Residue replacements in an antibody Fv modelled against a bacterial heavy-metal-associated domain

The target, a bacterial heavy-metal-associated domain-containing protein, has the sequence: MTVDIKSKSIMCSGCAQTITKALMGVIGVKSVSVDVPKKTVTVDFDERTTSELVLRTVMIGAGYPPDA

The starting Fv has the sequence: VH: QVQLVQSGPEVKKPGTSMKISCKASGFTLDYAFTQWVRQARGQRLEWIGWIFGKFGLTNYAQKFQERVTITRDMSTSTAYMELSSLRSEDTAVYYCAALYFTEEMYEYWGQGTLVTVSS VL: DIQMTQSPSSLSASVGDRVTITCRASQSVGYFLNWYQQKPGRAPKLLIYAASKLQSGVPSRFSGSGSGTDFTLTISSLQPEDFATYYCQQLFYTPLTFGQGTKLEIK

Folding the sequences together gives this model.
């Protein structure tokens, strides 16, 4: 399953690396890509193992709260 | 059996440091957010910070940023919170709580640790 | 910091009553809101997460609603064991702040 999560806080490649590291640490996440210009994180994950709620919470914890 | 067990109560003098342990059993901290919260007598719960994810990323409330360190030891499934430069207003019950995620959210709390700071 | 304001600060109710507690955020937190029950001398217990999702093992008389800035915890038929203080917590932006609490007393 794939979701796009936007966050205005994504400003640079350093942000992208932090977000990727945080999300790749979640069980069931298969891949993460971050489009810095679009401020969008794309996550491919196993919805039997994790959820969008978890992914958004991880982004909050990493200091990149998703847009409301 | 899932639980978090915290270290025992402490009595400290102002200006010293304290360090509380929080041992998880029945789950691993790799896939959990471990937050630290305190509650002074008659006061609301106050969030201190958390450590999360496989790589131990931390975030602290600005009020505590200069005095708090949250760490964990993955081999013992134990989280730690150290607060330095203690003051009398740091007297509180300190809790650890772990948010363990699958498609549902599970949250487990430690029993609390009373820290008393007195001159 | 996002301020969380609960209403009422305290209330008295009888067994069997329907009880409603509100929580208001100073800015939108989406659905990132938890409700907790705390009994004297004990750690808080999670009741509701993501504004409306019931934690496993929590009685179905508890429910949550709302999003954005206004949230409600409802107890549909108050039981003696529900005597406690209730807190909301926003999980949208650090520090992950709590409301001041609502003390529920048995009349």
């Amino acid at each position: 399953m794939t979701v796009d999560i936007k966050s205005k806080s994504i400003m640079c490649s350093g942000c992208a690396q932090t977000i990727t590291k945080a999300l790749m640490g979640v069980i069931g996440v298969k891949s993460v890509s971050v489009d810095v210009p679009k401020k969008t994180v794309t996550v491919d994950f196993d919805e039997r193992t994790t959820s969008e709620l978890v992914l958004r919470t991880v982004m909050i914890g990493a200091g990149y709260p998703p847009d409301a | 059996q899932v639980q978090l067990v915290q270290s025992g109560p402490e009595v400290k003098k102002p200006g010293t440091s304290m360090k509380i342990s929080c041992k998880a059993s029945g789950f691993t901290l790799d896939y959990a957010f471990t937050q630290w919260v305190r509650q002074a007598r008659g006061q609301r719960l106050e969030w201190i910070g958390w450590i999360f994810g496989k790589f131990g990323l931390t975030n602290y409330a600005q009020k505590f940023q200069e005095r708090v360190t949250i760490t964990r030891d993955m081999s013992t499934s134990t989280a730690y919170m150290e607060l330095s430069s203690l003051r009398s207003e740091d007297t509180a019950v300190y809790y650890c709580a772990a948010l363990y995620f699958t498609e549902e959210m599970y949250e487990y709390w430690g029993q609390g640790t009373l820290v008393t700071v007195s001159s | 910091d996002i301020q969380m304001t609960q209403s009422p600060s305290s209330l008295s109710a009888s067994v069997g009553d329907r009880v409603t507690i509100t929580c208001r955020a100073s800015q939108s937190v989406g659905y990132f809101l938890n409700w907790y029950q705390q009994k004297p001398g004990r750690a808080p217990k999670l009741l509701i997460y993501a504004a409306s999702k019931l934690q496993s093992g929590v009685p179905s008389r508890f429910s949550g609603s709302g999003s954005g800035t206004d949230f409600t915890l409802t107890i549909s038929s108050l039981q003696p064991e529900d005597f406690a203080t209730y807190y909301c917590q926003q999980l949208f932006y650090t520090p992950l702040t709590f409301g001041q609490g609502t003390k529920l007393e048995i009349k």

The site spans two target helices, one bearing K21 and A22 and the other running from L53 to A62, together with loops around I27, T49 and P65. At the start, VH covers A22, I27, V54, T57 and V58, largely with aromatic side chains, while VL covers L53, R56, I60 and P65. Antibody residues carry the prefix VH or VL and are numbered sequentially along each chain; residues without a prefix belong to the target. All structures and binding outcomes here come from computational prediction, and none has been measured.

1. With VH E103→M / VL Y93→R, predicted affinity falls relative to the starting design. Originally, VH E103 in CDR-H3 only skims the E47–S51 stretch, and VL Y93 in CDR-L3 rests against P65. The variant cannot be placed reliably on the target, so its contacts are unknown and neither replacement can be singled out. The starting design remains the running best.

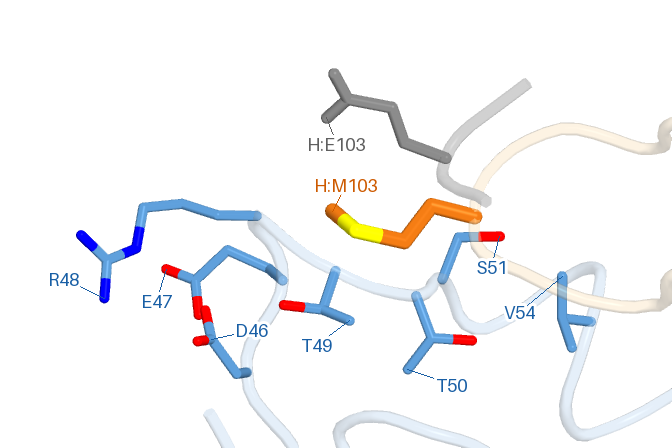
VH E103→M near target D46–S51 and V54, with the variant laid onto the earlier pose, the old side chain gray, the new one orange and target residues blue. The close-ups each come from a single predicted structure, whose polar contacts are dashed; the discussion ignores those that don't recur across predictions.

2. Predicted affinity rises with VH E103→L / VL F92→Y. Where glutamate made marginal contact, VH L103 lies against T49 and T50 and forms a main-chain hydrogen bond with T49. In CDR-L3, VL Y92 keeps the phenylalanine's contact with P65 and adds a hydrogen bond to the P66 backbone, as its hydroxyl allows. Either change could help, and together they outweigh VH F52 losing touch with G61 and A62. Both enter the running best.

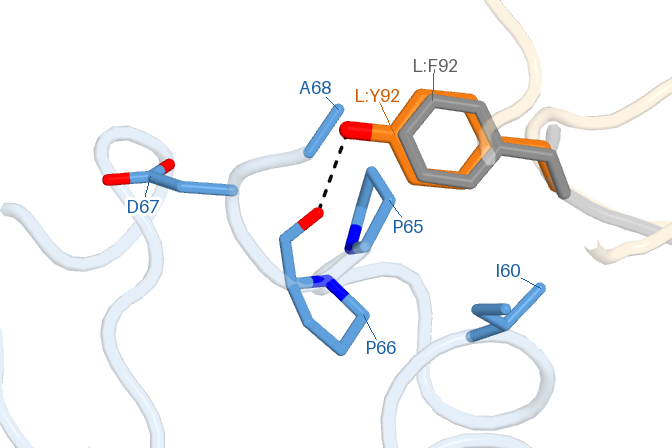
VL F92→Y beside target I60 and P65–A68.

3. VL Y93→H leaves predicted affinity essentially unchanged. The smaller, more polar ring only grazes I60 and P65, where tyrosine sat firmly against P65, and VH M105 loses contact with V54. Close packing at this position therefore seems dispensable. The running best keeps tyrosine.

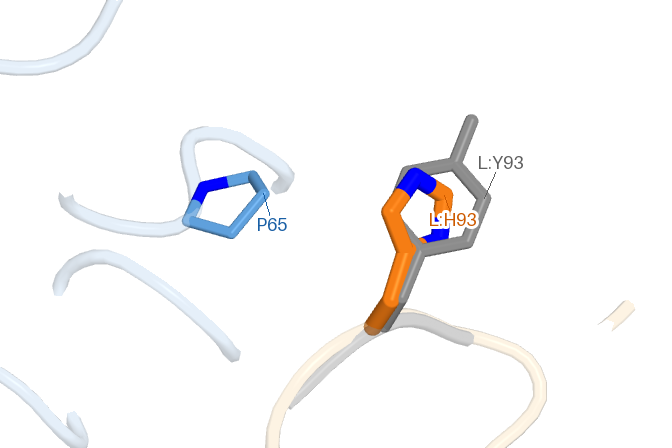
VL Y93→H beside target P65.

4. For VH N59→P / VL Y92→W, predicted affinity decreases sharply. Beforehand, VH N59 in CDR-H2 lightly touches G61 and G63, and VL Y92 engages P65 and P66; afterwards, no dependable binding geometry emerges. Proline may distort the VH backbone, or tryptophan may be too large for the space by P65, but the pair does not separate these possibilities. Neither is kept.

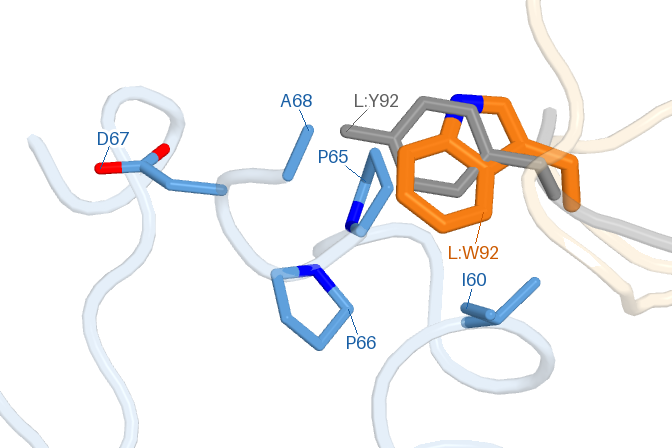
VL Y92→W beside target I60 and P65–A68.

5. Predicted affinity holds steady with VL Y31→E. The CDR-L1 tyrosine lies against L53, which glutamate hardly reaches. Other VL residues also cover L53, and that may explain why the loss is tolerated. The running best is unchanged.

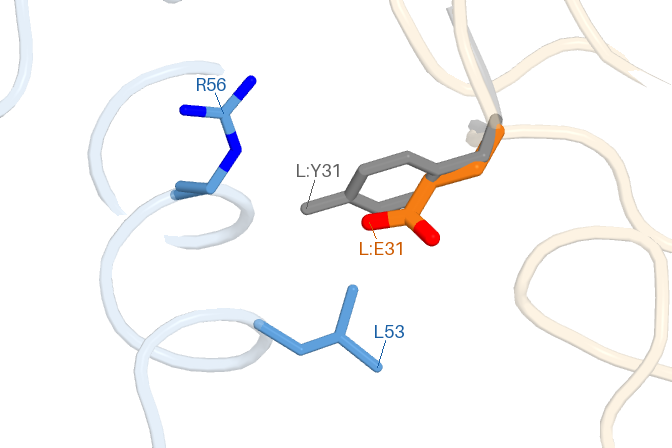
VL Y31→E near target L53 and R56.

6. VH F55→V increases predicted affinity. Valine contacts K21 just as phenylalanine does, so the visible differences lie elsewhere in CDR-H2. VH F52 leaves V58 and gains G25 and V26, VH K54 gains G25, and VH L57 leaves A22. A smaller side chain plausibly lets the loop settle against the helix end, where G25 has no side chain to keep it away. This variant becomes the running best.

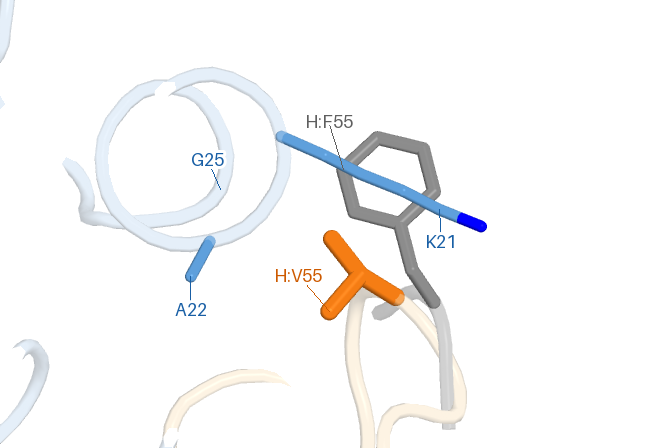
VH F55→V beside target K21, A22 and G25.

7. With VH F33→Y, there is no appreciable change in predicted affinity. The CDR-H1 ring stays against V58 and G61, and tyrosine adds hydrogen bonds to the backbone of V58 and A62. However, VH F52 loses V26, and VH L103 loses its packing against R48 and T49. These losses, or the cost of stripping water from the hydroxyl, may cancel the gain. Phenylalanine stays.

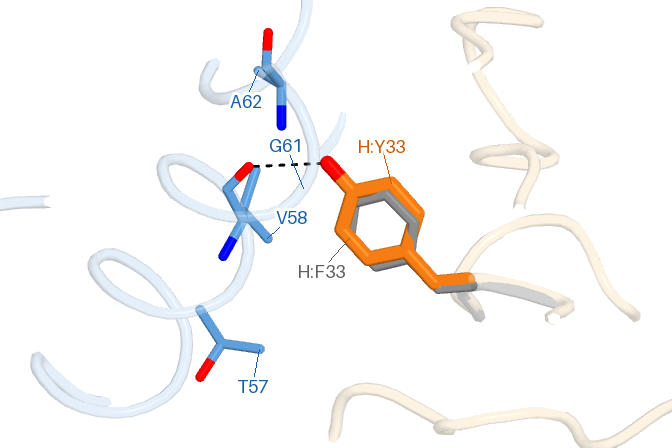
VH F33→Y beside target T57, V58, G61 and A62.

8. Predicted affinity decreases with VH Y31→L / VH K54→L. Each leucine keeps its predecessor's partner, I27 for VH position 31 and G25 for VH position 54. Nearby, though, VH F52 loses G25 and V26, and VH F101 loses V58. The pair appears to unsettle neighbouring packing, although the share due to each replacement is unknown. Both are discarded.

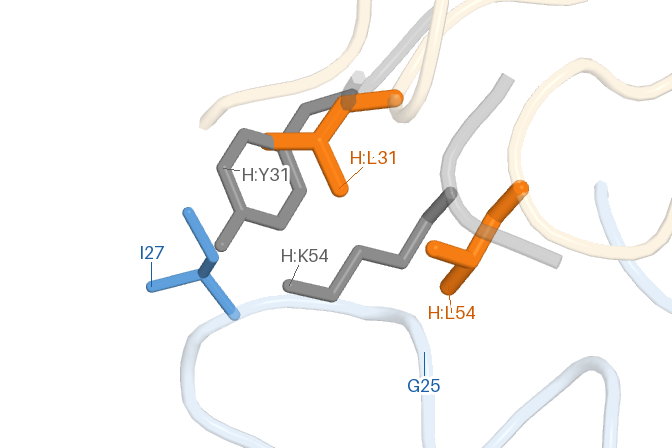
VH Y31→L / VH K54→L beside target G25 and I27.

9. VH L103→Q makes predicted affinity fall. Glutamine preserves leucine's packing against R48, T49 and T50, and shows hydrogen bonds to the E47 backbone and, through its own main chain, to T49 and S51. The only loss elsewhere is between VH F52 and V26, so the contacts do not readily explain the result. One possibility is that partly burying a polar amide costs more than these bonds return. Leucine is retained.

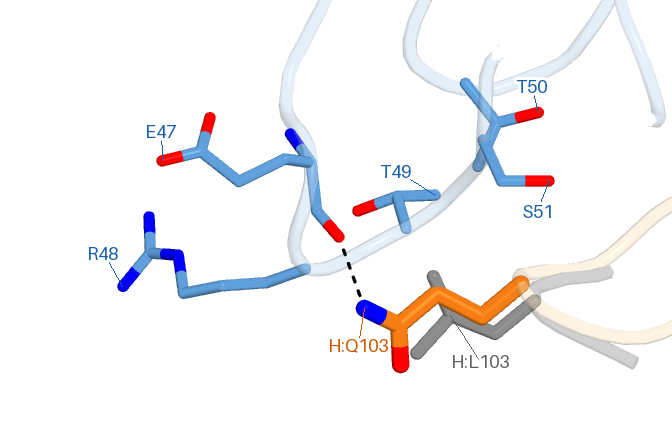
VH L103→Q beside target E47–S51.

10. On VH F101→L, predicted affinity rises. The CDR-H3 phenylalanine touches V54 and V58, whereas leucine touches only V58. VH L103 shifts its packing from R48 and T49 toward S51, and VH F52 loses V26. The gain evidently does not come from more extensive contact; a smaller aliphatic group may simply fit the valine-lined helix face with less strain. The replacement joins the running best.

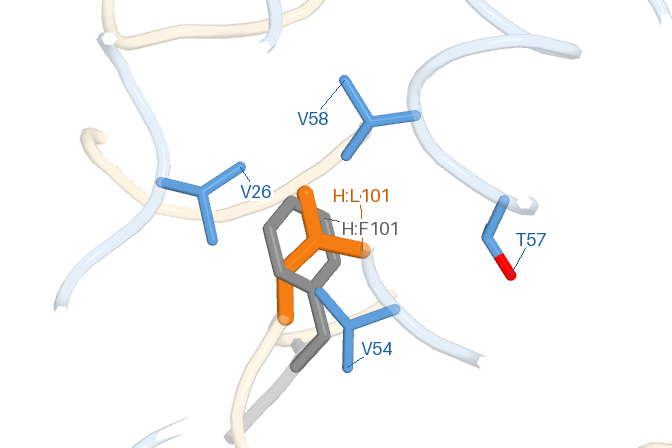
VH F101→L near target V26, V54, T57 and V58.

11. Predicted affinity falls steeply with VH V55→Y / VH L103→E. VH Y55 still meets K21, but VH F52 returns to V58, and both it and VH K54 lose G25, largely undoing the shift seen in variant 6. VH L57 also loses T18, while VH M105 gains T57. VH E103 only brushes R48 and T49, giving up leucine's main-chain bond to T49 and its packing against T50 and S51. Both restored bulk and restored charge may contribute. The running best stands.

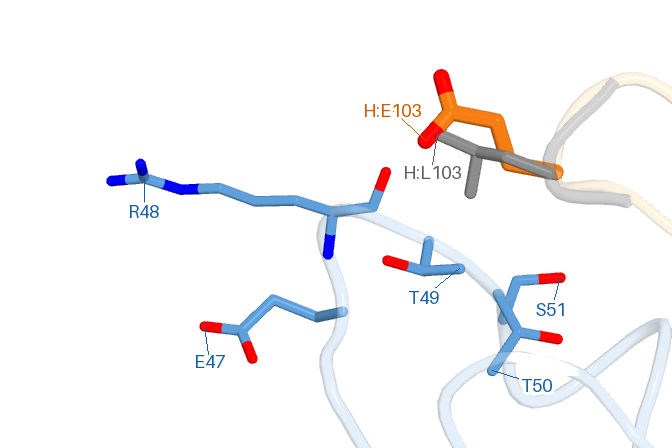
VH L103→E beside target E47–S51.

12. VL Y31→G / VL Y92→L yields about the same predicted affinity. Glycine abandons L53. VL L92 still lies against I60 and P65 but lacks the hydrogen bond to P66, and VH W50 gains contact with I60. Unless the changes offset one another, neither the VL Y31 ring nor the P66 bond seems essential. Neither replacement is carried forward.

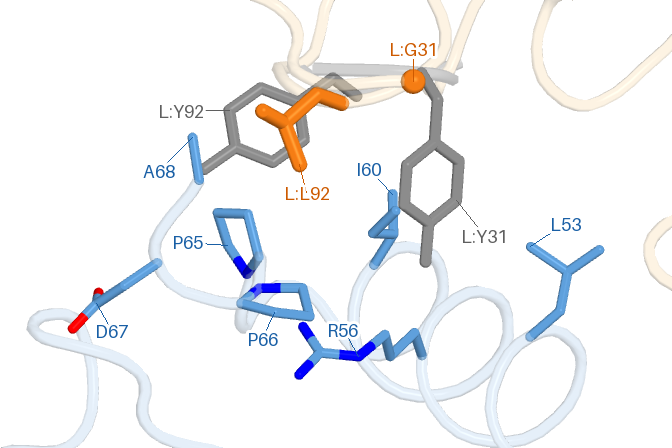
VL Y31→G / VL Y92→L near target L53, R56, I60 and P65–A68.

13. Predicted affinity barely moves with VL G30→S. Neither residue makes lasting contact with the target from this CDR-L1 position. The neighbouring VL Y31 gains a hydrogen bond to R56, with no evident benefit. The running best keeps glycine.

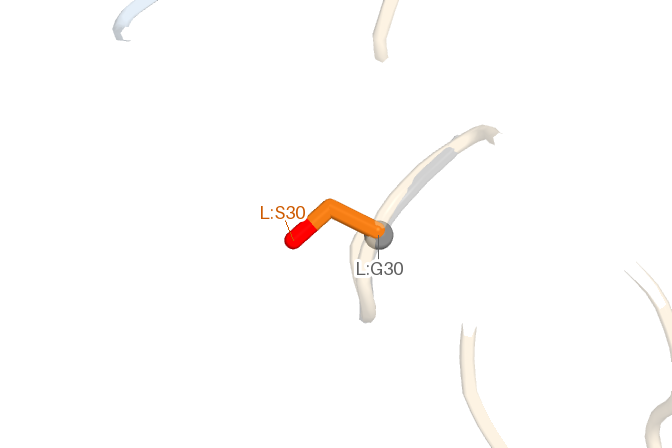
VL G30→S, with no target residue close enough to be drawn.

14. VL Y31→F also leaves predicted affinity level. Phenylalanine lies against L53 as tyrosine does, so the hydroxyl appears unnecessary. Together with variants 5 and 12, this suggests a permissive position. Tyrosine remains.

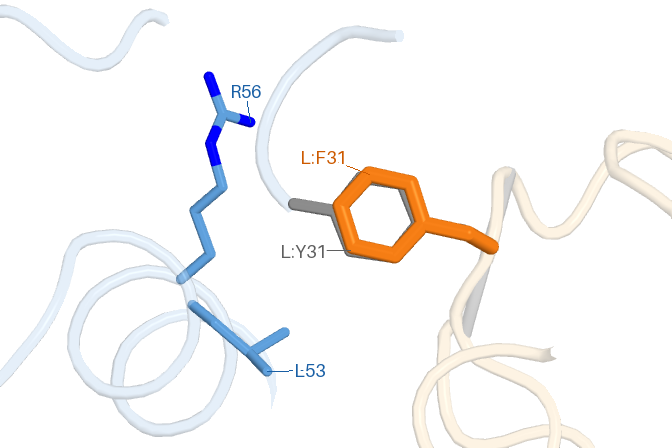
VL Y31→F near target L53 and R56.

15. With VL L91→V / VL T94→I, predicted affinity increases. In CDR-L3, VL V91 touches I60 as lightly as leucine did, and VL I94 approaches I60 and G61, where threonine had no persistent contact. Such faint contacts explain little. Extra nonpolar surface near I60 or a subtle change in loop shape could be responsible, and neither replacement is tested alone. Both are carried forward.

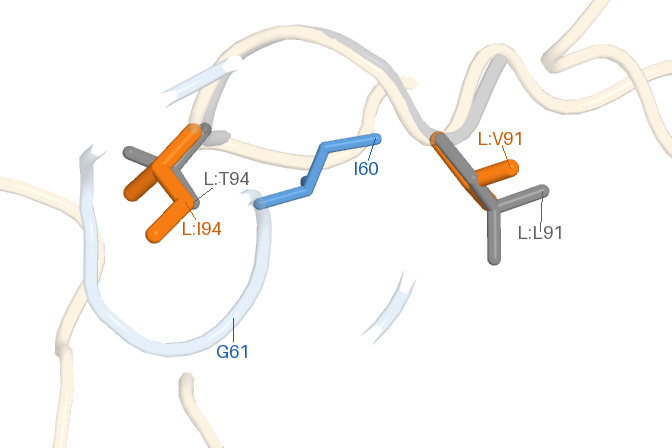
VL L91→V / VL T94→I near target I60 and G61.

Variant 15 is the overall best, with a confidently modelled interface and a predicted affinity far above that of the starting design. It combines VH F55→V / VH F101→L / VH E103→L / VL L91→V / VL F92→Y / VL T94→I in the sequence: VH: QVQLVQSGPEVKKPGTSMKISCKASGFTLDYAFTQWVRQARGQRLEWIGWIFGKVGLTNYAQKFQERVTITRDMSTSTAYMELSSLRSEDTAVYYCAALYLTLEMYEYWGQGTLVTVSS VL: DIQMTQSPSSLSASVGDRVTITCRASQSVGYFLNWYQQKPGRAPKLLIYAASKLQSGVPSRFSGSGSGTDFTLTISSLQPEDFATYYCQQVYYIPLTFGQGTKLEIK

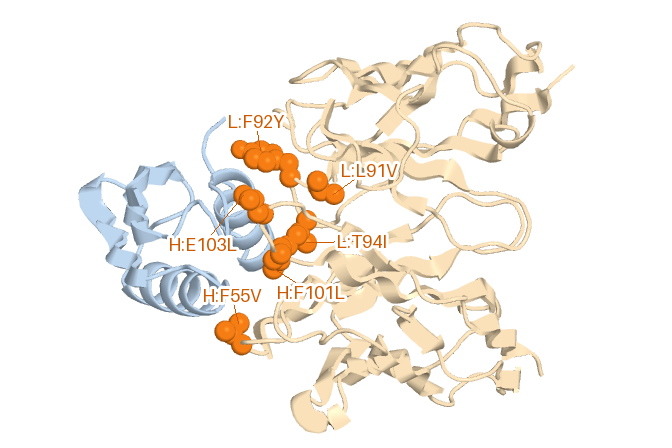
The final complex, with the target pale blue, the binder pale orange and side chains that differ from the start shown as orange spheres.

The predictions favor a largely nonpolar surface laid along the L53–A62 helix. VH F33 and VH L101 cover V58, VH M105 covers L53 and V54, and VL F32 covers R56 and I60, while VH W50 and VH N59 hydrogen-bond to the G61 backbone. Around this core, VH F52 and VH K54 meet the other helix near G25, and VL Y92 engages I60, P65 and P66.

The clearest preferences, each from a single replacement, are for compact hydrophobic side chains: valine over phenylalanine at VH 55 beside K21, leucine over phenylalanine at VH 101 beside V58, and leucine over glutamine at VH 103 beside T49 and T50. VL V91 and VL I94 are favored as a pair, whereas VL positions 30, 31 and 93 offer no gain among the residues tried.

The predictions argue against aromatic bulk at VH 55 and against glutamine, and probably glutamate, at VH 103. They also disfavor the pairs VH M103 / VL R93, VH P59 / VL W92 and VH L31 / VH L54. On this target, added hydrogen bonds alone do not raise predicted affinity in the variants tried, and side-chain fit appears to be the better guide.